A nanobody against a putative bacterial endonuclease

The starting design was a 124-residue nanobody that sat against a putative bacterial endonuclease, touching it with all three CDR loops. Nothing was measured in a laboratory: the structures were predicted, and each effect was judged from the predicted interface.

Target sequence: MVQHRYFVTIVANANRTIYIGVTSDLEQRIQQHSAKTFAGFTAQYGLSQLVYFEEFGDVRDAIEREKQLKGFRRAKKVALIEAQNPHWEDVAADWFS

Starting nanobody: QVQLQESGGGLVQAGDSLRLSCAASGRTDSINYMGWFRQAPGKEREFVAGIYSSIDRTHYADFVKGRFTISRDNVKNTVYLQMNSLKPEDTAVYYCAANENLTGVRRAESYSYWGQGTQVTVSS

Backbone model:
């Protein structure tokens, strides 16, 4: 039986501006972010990188978590990221070689 | 707390296969990545292979060269390392490790939990 997986993602640019989203295909979403950041947009070193993700089995849980995270103050979002990625490294750095 | 238990090591001849298992127990919901490391006498621990808990993305050290395959069974909270075409150079203690971070997956210092190790010896 195919299990459906859903992900809440946090993507950040070089200025650590945070973007929160939901996807059912994490790898494809990261390729889309990389292509959009790279293709024709060079105004900033704000290349968007995956800095955090959470997995869910139910899309409604992922959507509710996304809404919750979007409501966090910046300090709380930062604490969440740094608990599992203290240096804001690109989680997907070697996913596409 | 997470406890890791390796099994499946042993003495084999060059060209043989072994399958290592690592069973995780305890508070495993905090684990984002599971890795295998090995340590030969007089050498530092080195990364062998790893896999995320939530996605089918894996990593392998260059020396693996397609000989080893990592997989997981989330129902059993178990990670497997299938080792084929074993060479004497693969002789080492193999350690299972669990990483609470999403990054640093190839570096031993990023891992919070370690098994006690299982010996793999490959004779020529």
């Amino acid at each position: 039986m195919v299990q459906h997986r859903y992900f809440v993602t946090i993507v950040a640019n070089a200025n650590r501006t945070i973007y929160i989203g939901v996807t059912s295909d994490l790898e494809q979403r990261i390729q889309q972010h990389s292509a959009k950041t790279f293709a024709g947009f060079t105004a900033q070193y704000g290349l968007s990188q995956l800095v955090y993700f959470e997995e869910f089995g139910d899309v409604r849980d992922a959507i509710e978590r996304e809404k919750q995270l979007k409501g966090f103050r910046r300090a709380k979002k930062v604490a969440l990221i740094e608990a599992q990625n203290p240096h804001w490294e690109d989680v997907a750095a070697d996913w596409f070689s | 707390q997470v406890q890791l238990q390796e099994s499946g090591g042993g003495l084999v001849q060059a060209g043989d296969s072994l399958r290592l298992s690592c069973a995780a127990s305890g508070r495993t919901d905090s684990i984002n990545y599971m890795g295998w490391f090995r340590q030969a006498p007089g050498k530092e621990r080195e990364f062998v292979a790893g896999i995320y808990s939530s996605i089918d993305r894996t990593h392998y050290a260059d020396f693996v060269k397609g000989r080893f395959t990592i997989s997981r069974d989330n129902v059993k909270n178990t990670v497997y390392l299938q080792m084929n075409s074993l060479k004497p150079e693969d002789t080492a203690v193999y350690y299972c490790a669990a990483n609470e971070n999403l990054t640093g997956v190839r570096r031993a210092e990023s891992y919070s939990y370690w098994g006690q190790g299982t010996q793999v010896t490959v004779s020529s």

Residues are numbered sequentially along each chain, without an antibody numbering scheme. From CDR2, the binder's Y52, I55 and R57 gathered around the target's W95, in a loop near its C terminus. From CDR3, the binder's L102 lay against the target's strand residues Y52 and F53 and its loop residue V91. In CDR1, the binder's N32 hydrogen-bonded to Q84 in a target helix. Each trial edited the binder and was compared with the baseline, the best design up to that point.

The first trial, Y52K in CDR2, came out behind in the prediction. The tyrosine had packed on the target's W95 and hydrogen-bonded to it and to the backbone of V91. With lysine, the model could not place the binder reliably. A flexible, charged chain was probably a poor substitute for a ring beside tryptophan.

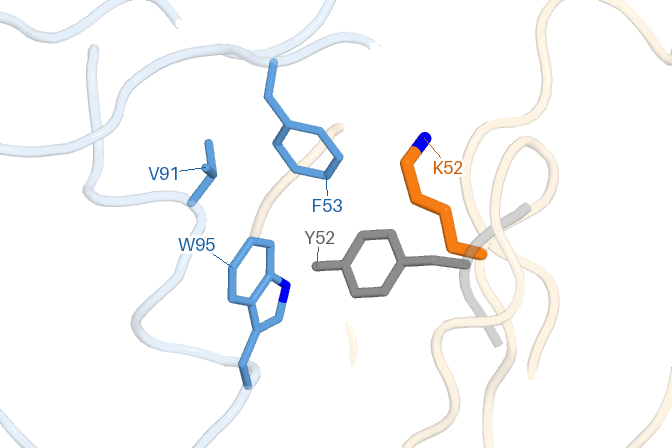
Y52K near the target's F53, V91 and W95, with the old side chain gray, the new one orange and target residues blue. Here and below, any dashes link polar atoms that lie close in one sampled model; the discussion ignores those that don't recur across predictions.

I55V left computed binding about level. Isoleucine had touched the target's F7, L26, F53 and W95, and valine, one carbon smaller, kept all but L26. That contact appeared dispensable, and the baseline stayed as it was.

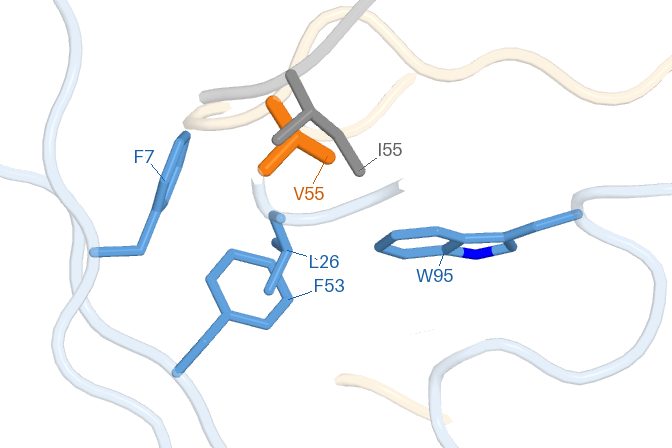
I55V beside the target's F7, L26, F53 and W95.

L102F, in CDR3, was expected to hurt. Besides packing on the target's Y52, F53 and V91, the leucine had made a backbone-to-backbone hydrogen bond with Q84. The variant had no dependable pose. Phenylalanine is also hydrophobic, so its larger, flatter shape was the likely difficulty.

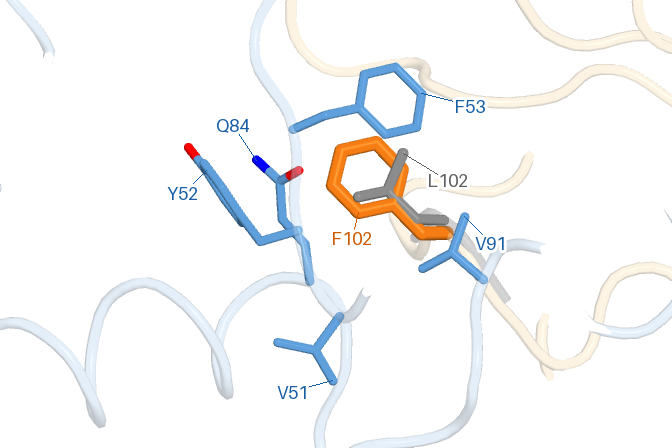
L102F among the target's V51, Y52, F53, Q84 and V91.

With R57L, the prediction hardly moved. Arginine had formed a salt bridge with the target's E27, packed on W95 and hydrogen-bonded to its backbone. Leucine gave up the polar contacts but packed on W95 and I30. Elsewhere, hydrogen bonds were traded, the binder's R106 lost its salt bridge to the target's D94, and its D56 lay near the like-charged E27. Gains and losses may have cancelled, and the edit was not kept.

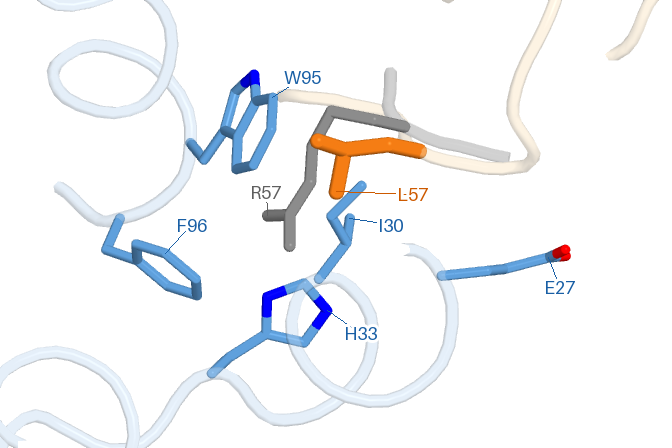
R57L with the target's E27, I30, H33, W95 and F96.

Y52W came out ahead in the prediction and became the baseline. Tryptophan lost the tyrosine's hydrogen bonds but packed on the target's F53 as well as W95. The binder's H59 and R106 gained contacts around the target's D94 and W95, while its T103 lost a hydrogen bond to N85. Taken with the lysine result, this suggested that a broad aromatic face mattered more here than a hydroxyl group.

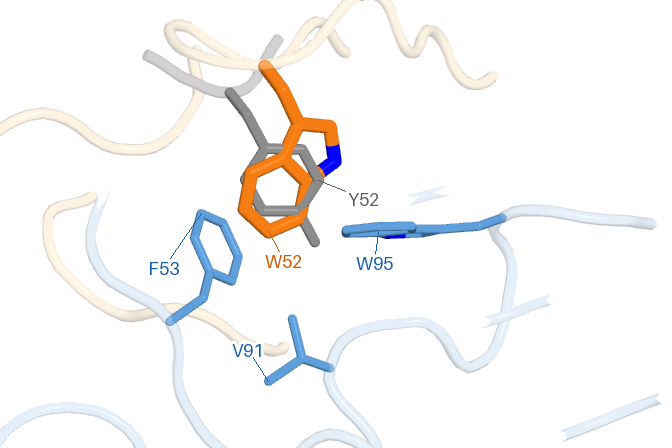
Y52W next to the target's F53, V91 and W95.

Computed binding went down with R57S, and no trustworthy pose emerged. Serine is probably too short to cover the target's W95, as both arginine and leucine had done. Since leucine had been tolerated, lost packing was a likelier cause than lost charge.

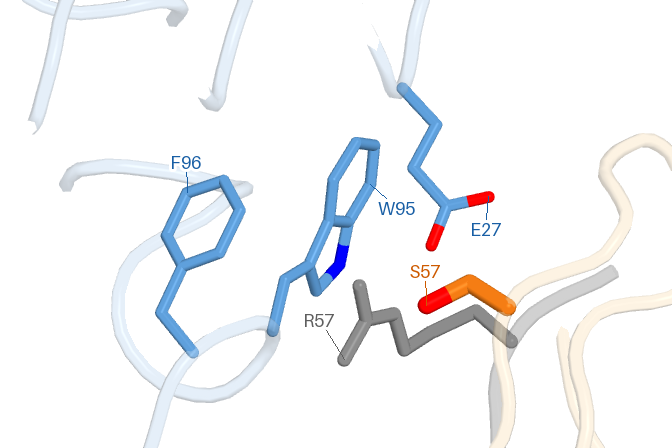
R57S and the target's E27, W95 and F96.

D56G made the nanobody less likely to bind, by the model. The aspartate had only grazed the target's E27, so direct contacts did not explain the result or the variant's uncertain placement. Glycine may have loosened CDR2.

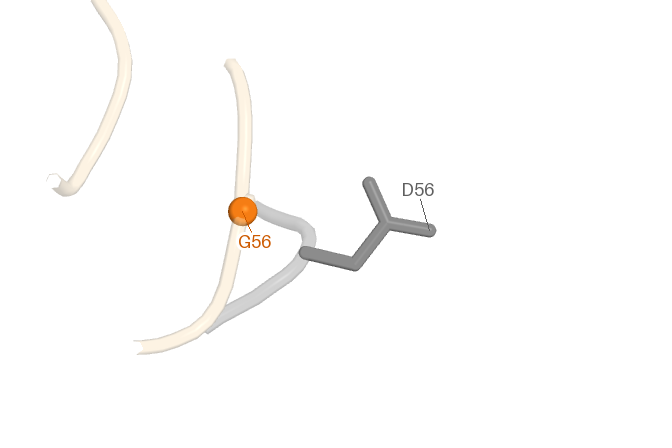
D56G, with no target residue near enough to be drawn.

The next trial combined I55V with N101L, and computed binding went up. The contact partners were unchanged: the target's F7 and W95 for position 55, and Q84 for position 101. Leucine may have suited the nonpolar stem of that glutamine better than asparagine did. I55V alone had been neutral, but on an earlier baseline, so neither edit could take sole credit. Both were carried forward.

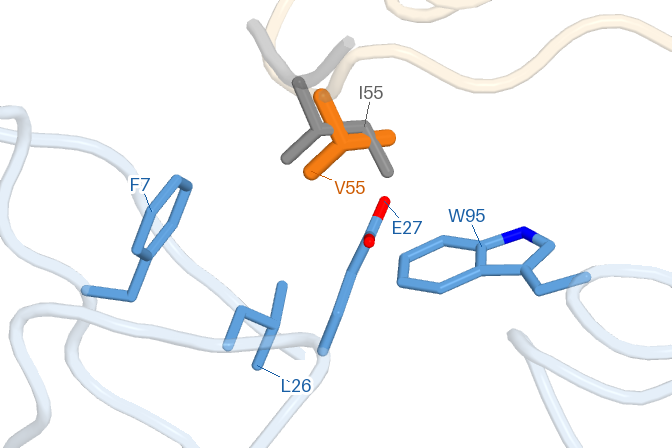
I55V, one of the two edits, near the target's F7, L26, E27 and W95.

L102I with T103G came out far behind in the prediction. The leucine had been packed among the target's Y52, F53, Q84 and V91, and the threonine against N85, E89 and V91. The variant found no convincing pose. Isoleucine branches closer to the backbone and glycine removes a side chain altogether, so either could have disturbed CDR3.

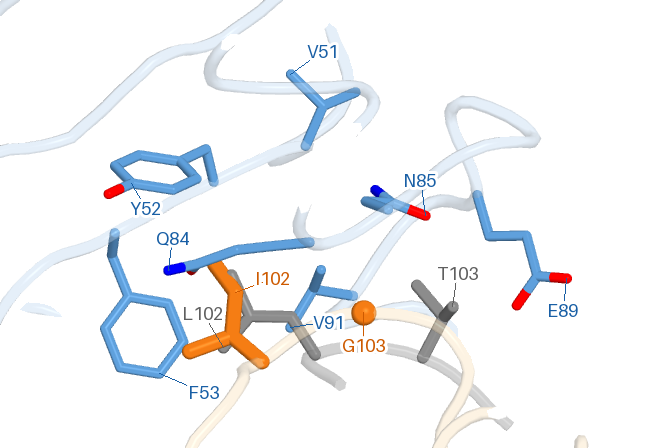
L102I and T103G with the target's V51, Y52, F53, Q84, N85, E89 and V91.

G104R was expected to hurt binding. The glycine had made no consistent contact, whereas arginine packed on the target's H87 and E89 and formed a salt bridge with E89. However, the binder's R107 lost its own bridge to that glutamate. The binder's H59 and R106 also lost packing on the target's W95 and D94, though its S54 gained a contact with F53. The new salt bridge seemed merely to replace an existing one, at a cost to the surrounding fit.

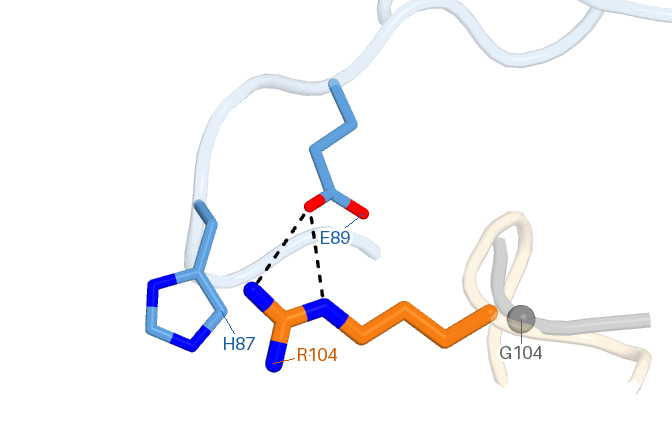
G104R beside the target's H87 and E89.

With T103K, computed binding fell sharply. Threonine had fitted against the target's N85, E89 and V91, and the lysine variant could not be positioned with confidence. A positive charge near E89 might look attractive, but the long chain probably did not fit where a compact one had.

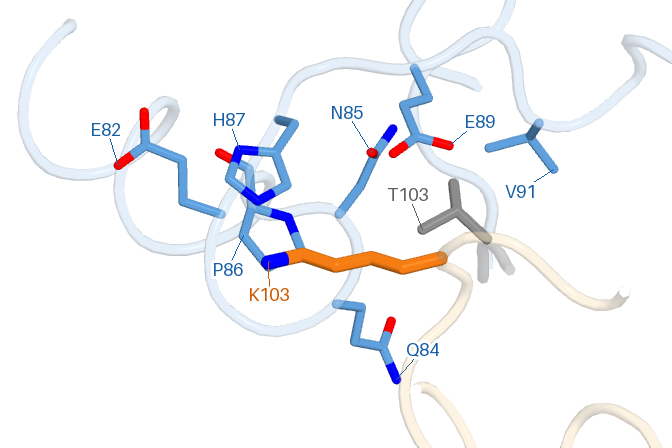
T103K, laid onto the earlier design's pose, near the target's Q84, N85, E89 and V91.

S54D left the design much less likely to bind, by the model. The serine had packed on the target's E55 and made a backbone hydrogen bond to R5. No reliable pose remained. Aspartate would have put a negative charge beside E55, a repulsion that the nearby R5 perhaps could not offset.

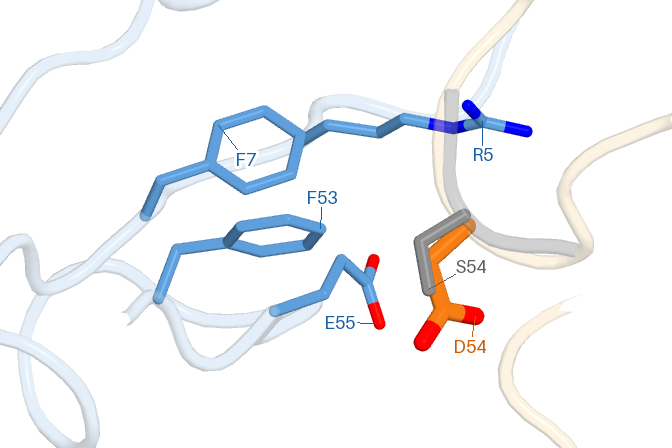
S54D with the target's R5, F7, F53 and E55.

L102R also fell far behind in the prediction, with the binder's position unresolved. Arginine would have brought a long, charged side chain into the leucine's largely nonpolar site among the target's Y52, F53 and V91. Together with L102F, this pointed to a site selective for both shape and hydrophobicity.

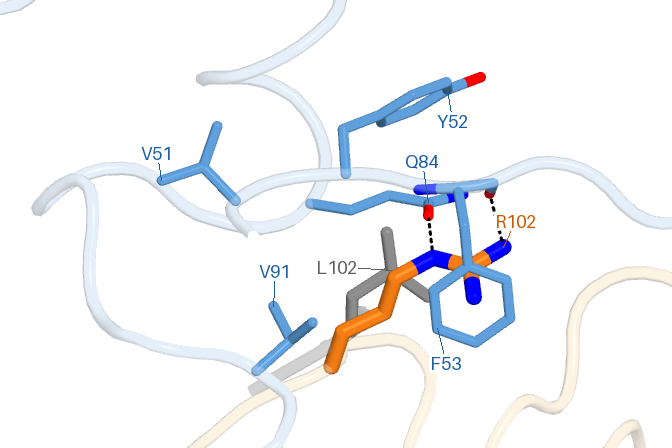
L102R among the target's V51, Y52, F53, Q84 and V91.

N32G, in CDR1, was expected to hurt greatly. In this baseline the asparagine only brushed the target's Q84, too little contact to explain so large a drop. The variant lacked a credible pose, possibly because glycine made the loop more flexible.

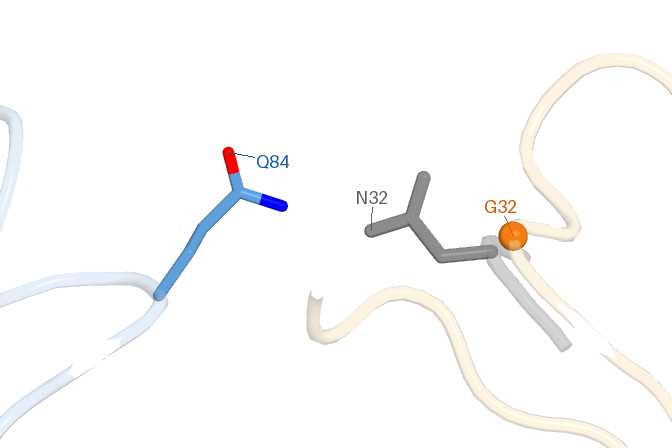
N32G next to the target's Q84.

D56R and T103P together sent computed binding far down and gave no settled pose. The aspartate had scarcely met the target's E27, while the threonine had packed on N85, E89 and V91. Proline restricts the backbone and may have distorted CDR3, but its effect could not be separated from the charge reversal in CDR2.

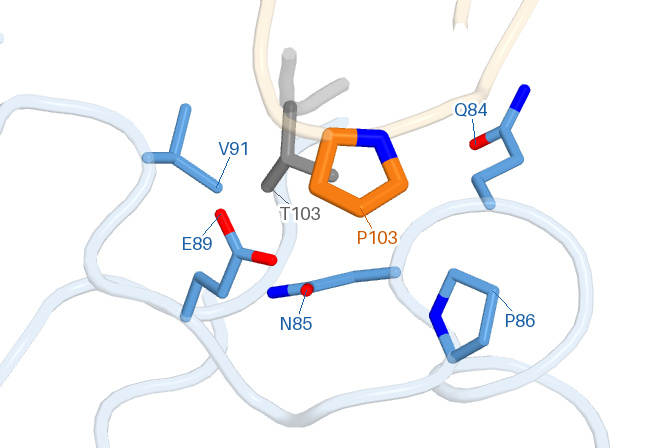
T103P, one of the two edits, laid onto the earlier design's pose near the target's Q84, N85, P86, E89 and V91.

N32R made the design more likely to bind, by the model, and was kept. Where asparagine had just reached the target's Q84, arginine hydrogen-bonded to both Q84 and the backbone of F53. Linking a target helix and strand apparently outweighed the packing lost between the binder's T103 and the target's V91, and between R106 and D94.

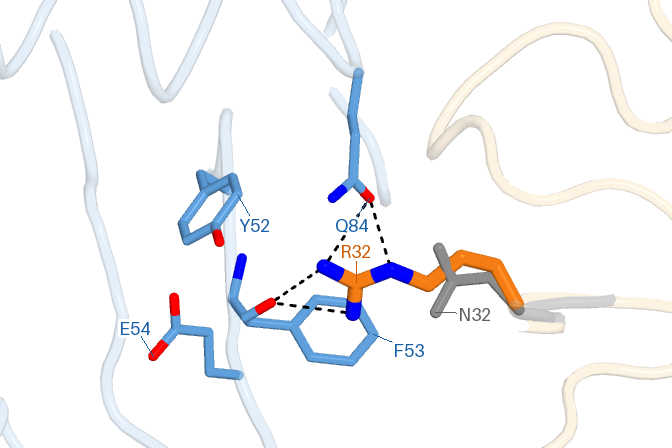
N32R with the target's Y52, F53, E54 and Q84.

Restoring two starting residues, R32N and V55I, came out behind in the prediction. Asparagine kept a hydrogen bond to the target's Q84 but lost the one to F53, and isoleucine touched F7 and W95 just as valine had. Contact with the target's V91 passed from the binder's W52 to its T103. The result was consistent with the earlier gain from arginine, although this trial did not separate the two edits.

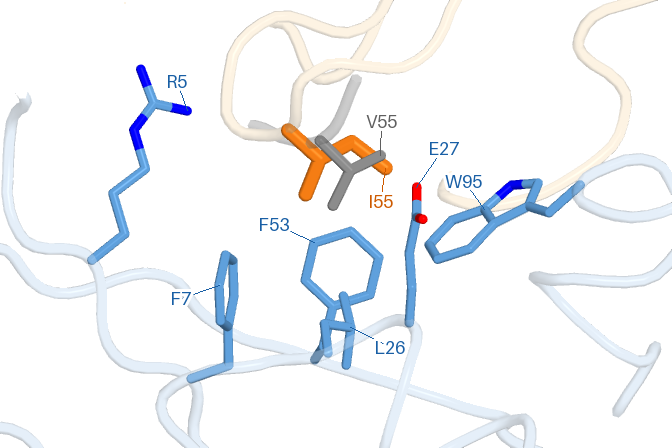
V55I, one of the two edits, near the target's R5, F7, L26, E27, F53 and W95.

The best design overall carried N32R, Y52W, I55V and N101L. It came out far ahead of the start in the prediction, although its modelled interface was only moderately confident.

Final nanobody: QVQLQESGGGLVQAGDSLRLSCAASGRTDSIRYMGWFRQAPGKEREFVAGIWSSVDRTHYADFVKGRFTISRDNVKNTVYLQMNSLKPEDTAVYYCAANELLTGVRRAESYSYWGQGTQVTVSS

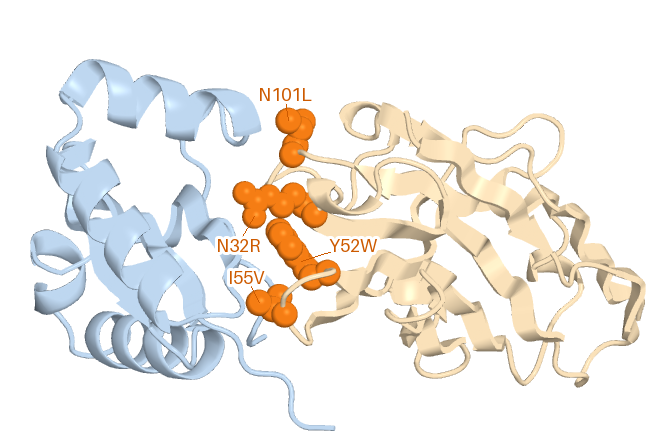
The final complex, with the target pale blue, the binder pale orange and the side chains that differ from the start as orange spheres.

The predictions favored a binder that covered the target's hydrophobic patch of F7, Y52, F53, V91 and W95 with well-fitted side chains. That meant tryptophan at binder position 52, leucine at 102, valine or isoleucine at 55, and a residue at 57 long enough to lie on W95. Leucine at 101, against the target's Q84, was favored in combination with V55.

Around that patch, they favored arginine at 32, reaching the target's Q84 and F53 backbone, and the compact serine at 54 and threonine at 103. The binder's R106 and R107 paired with the target's D94 and E89, though neither was edited. The predictions argued against lysine at 52 or 103, arginine or phenylalanine at 102, aspartate at 54, serine at 57, and an arginine at 104 competing for E89. They also disfavored glycine at 32 or 56, even where the original side chain had made little contact with the target.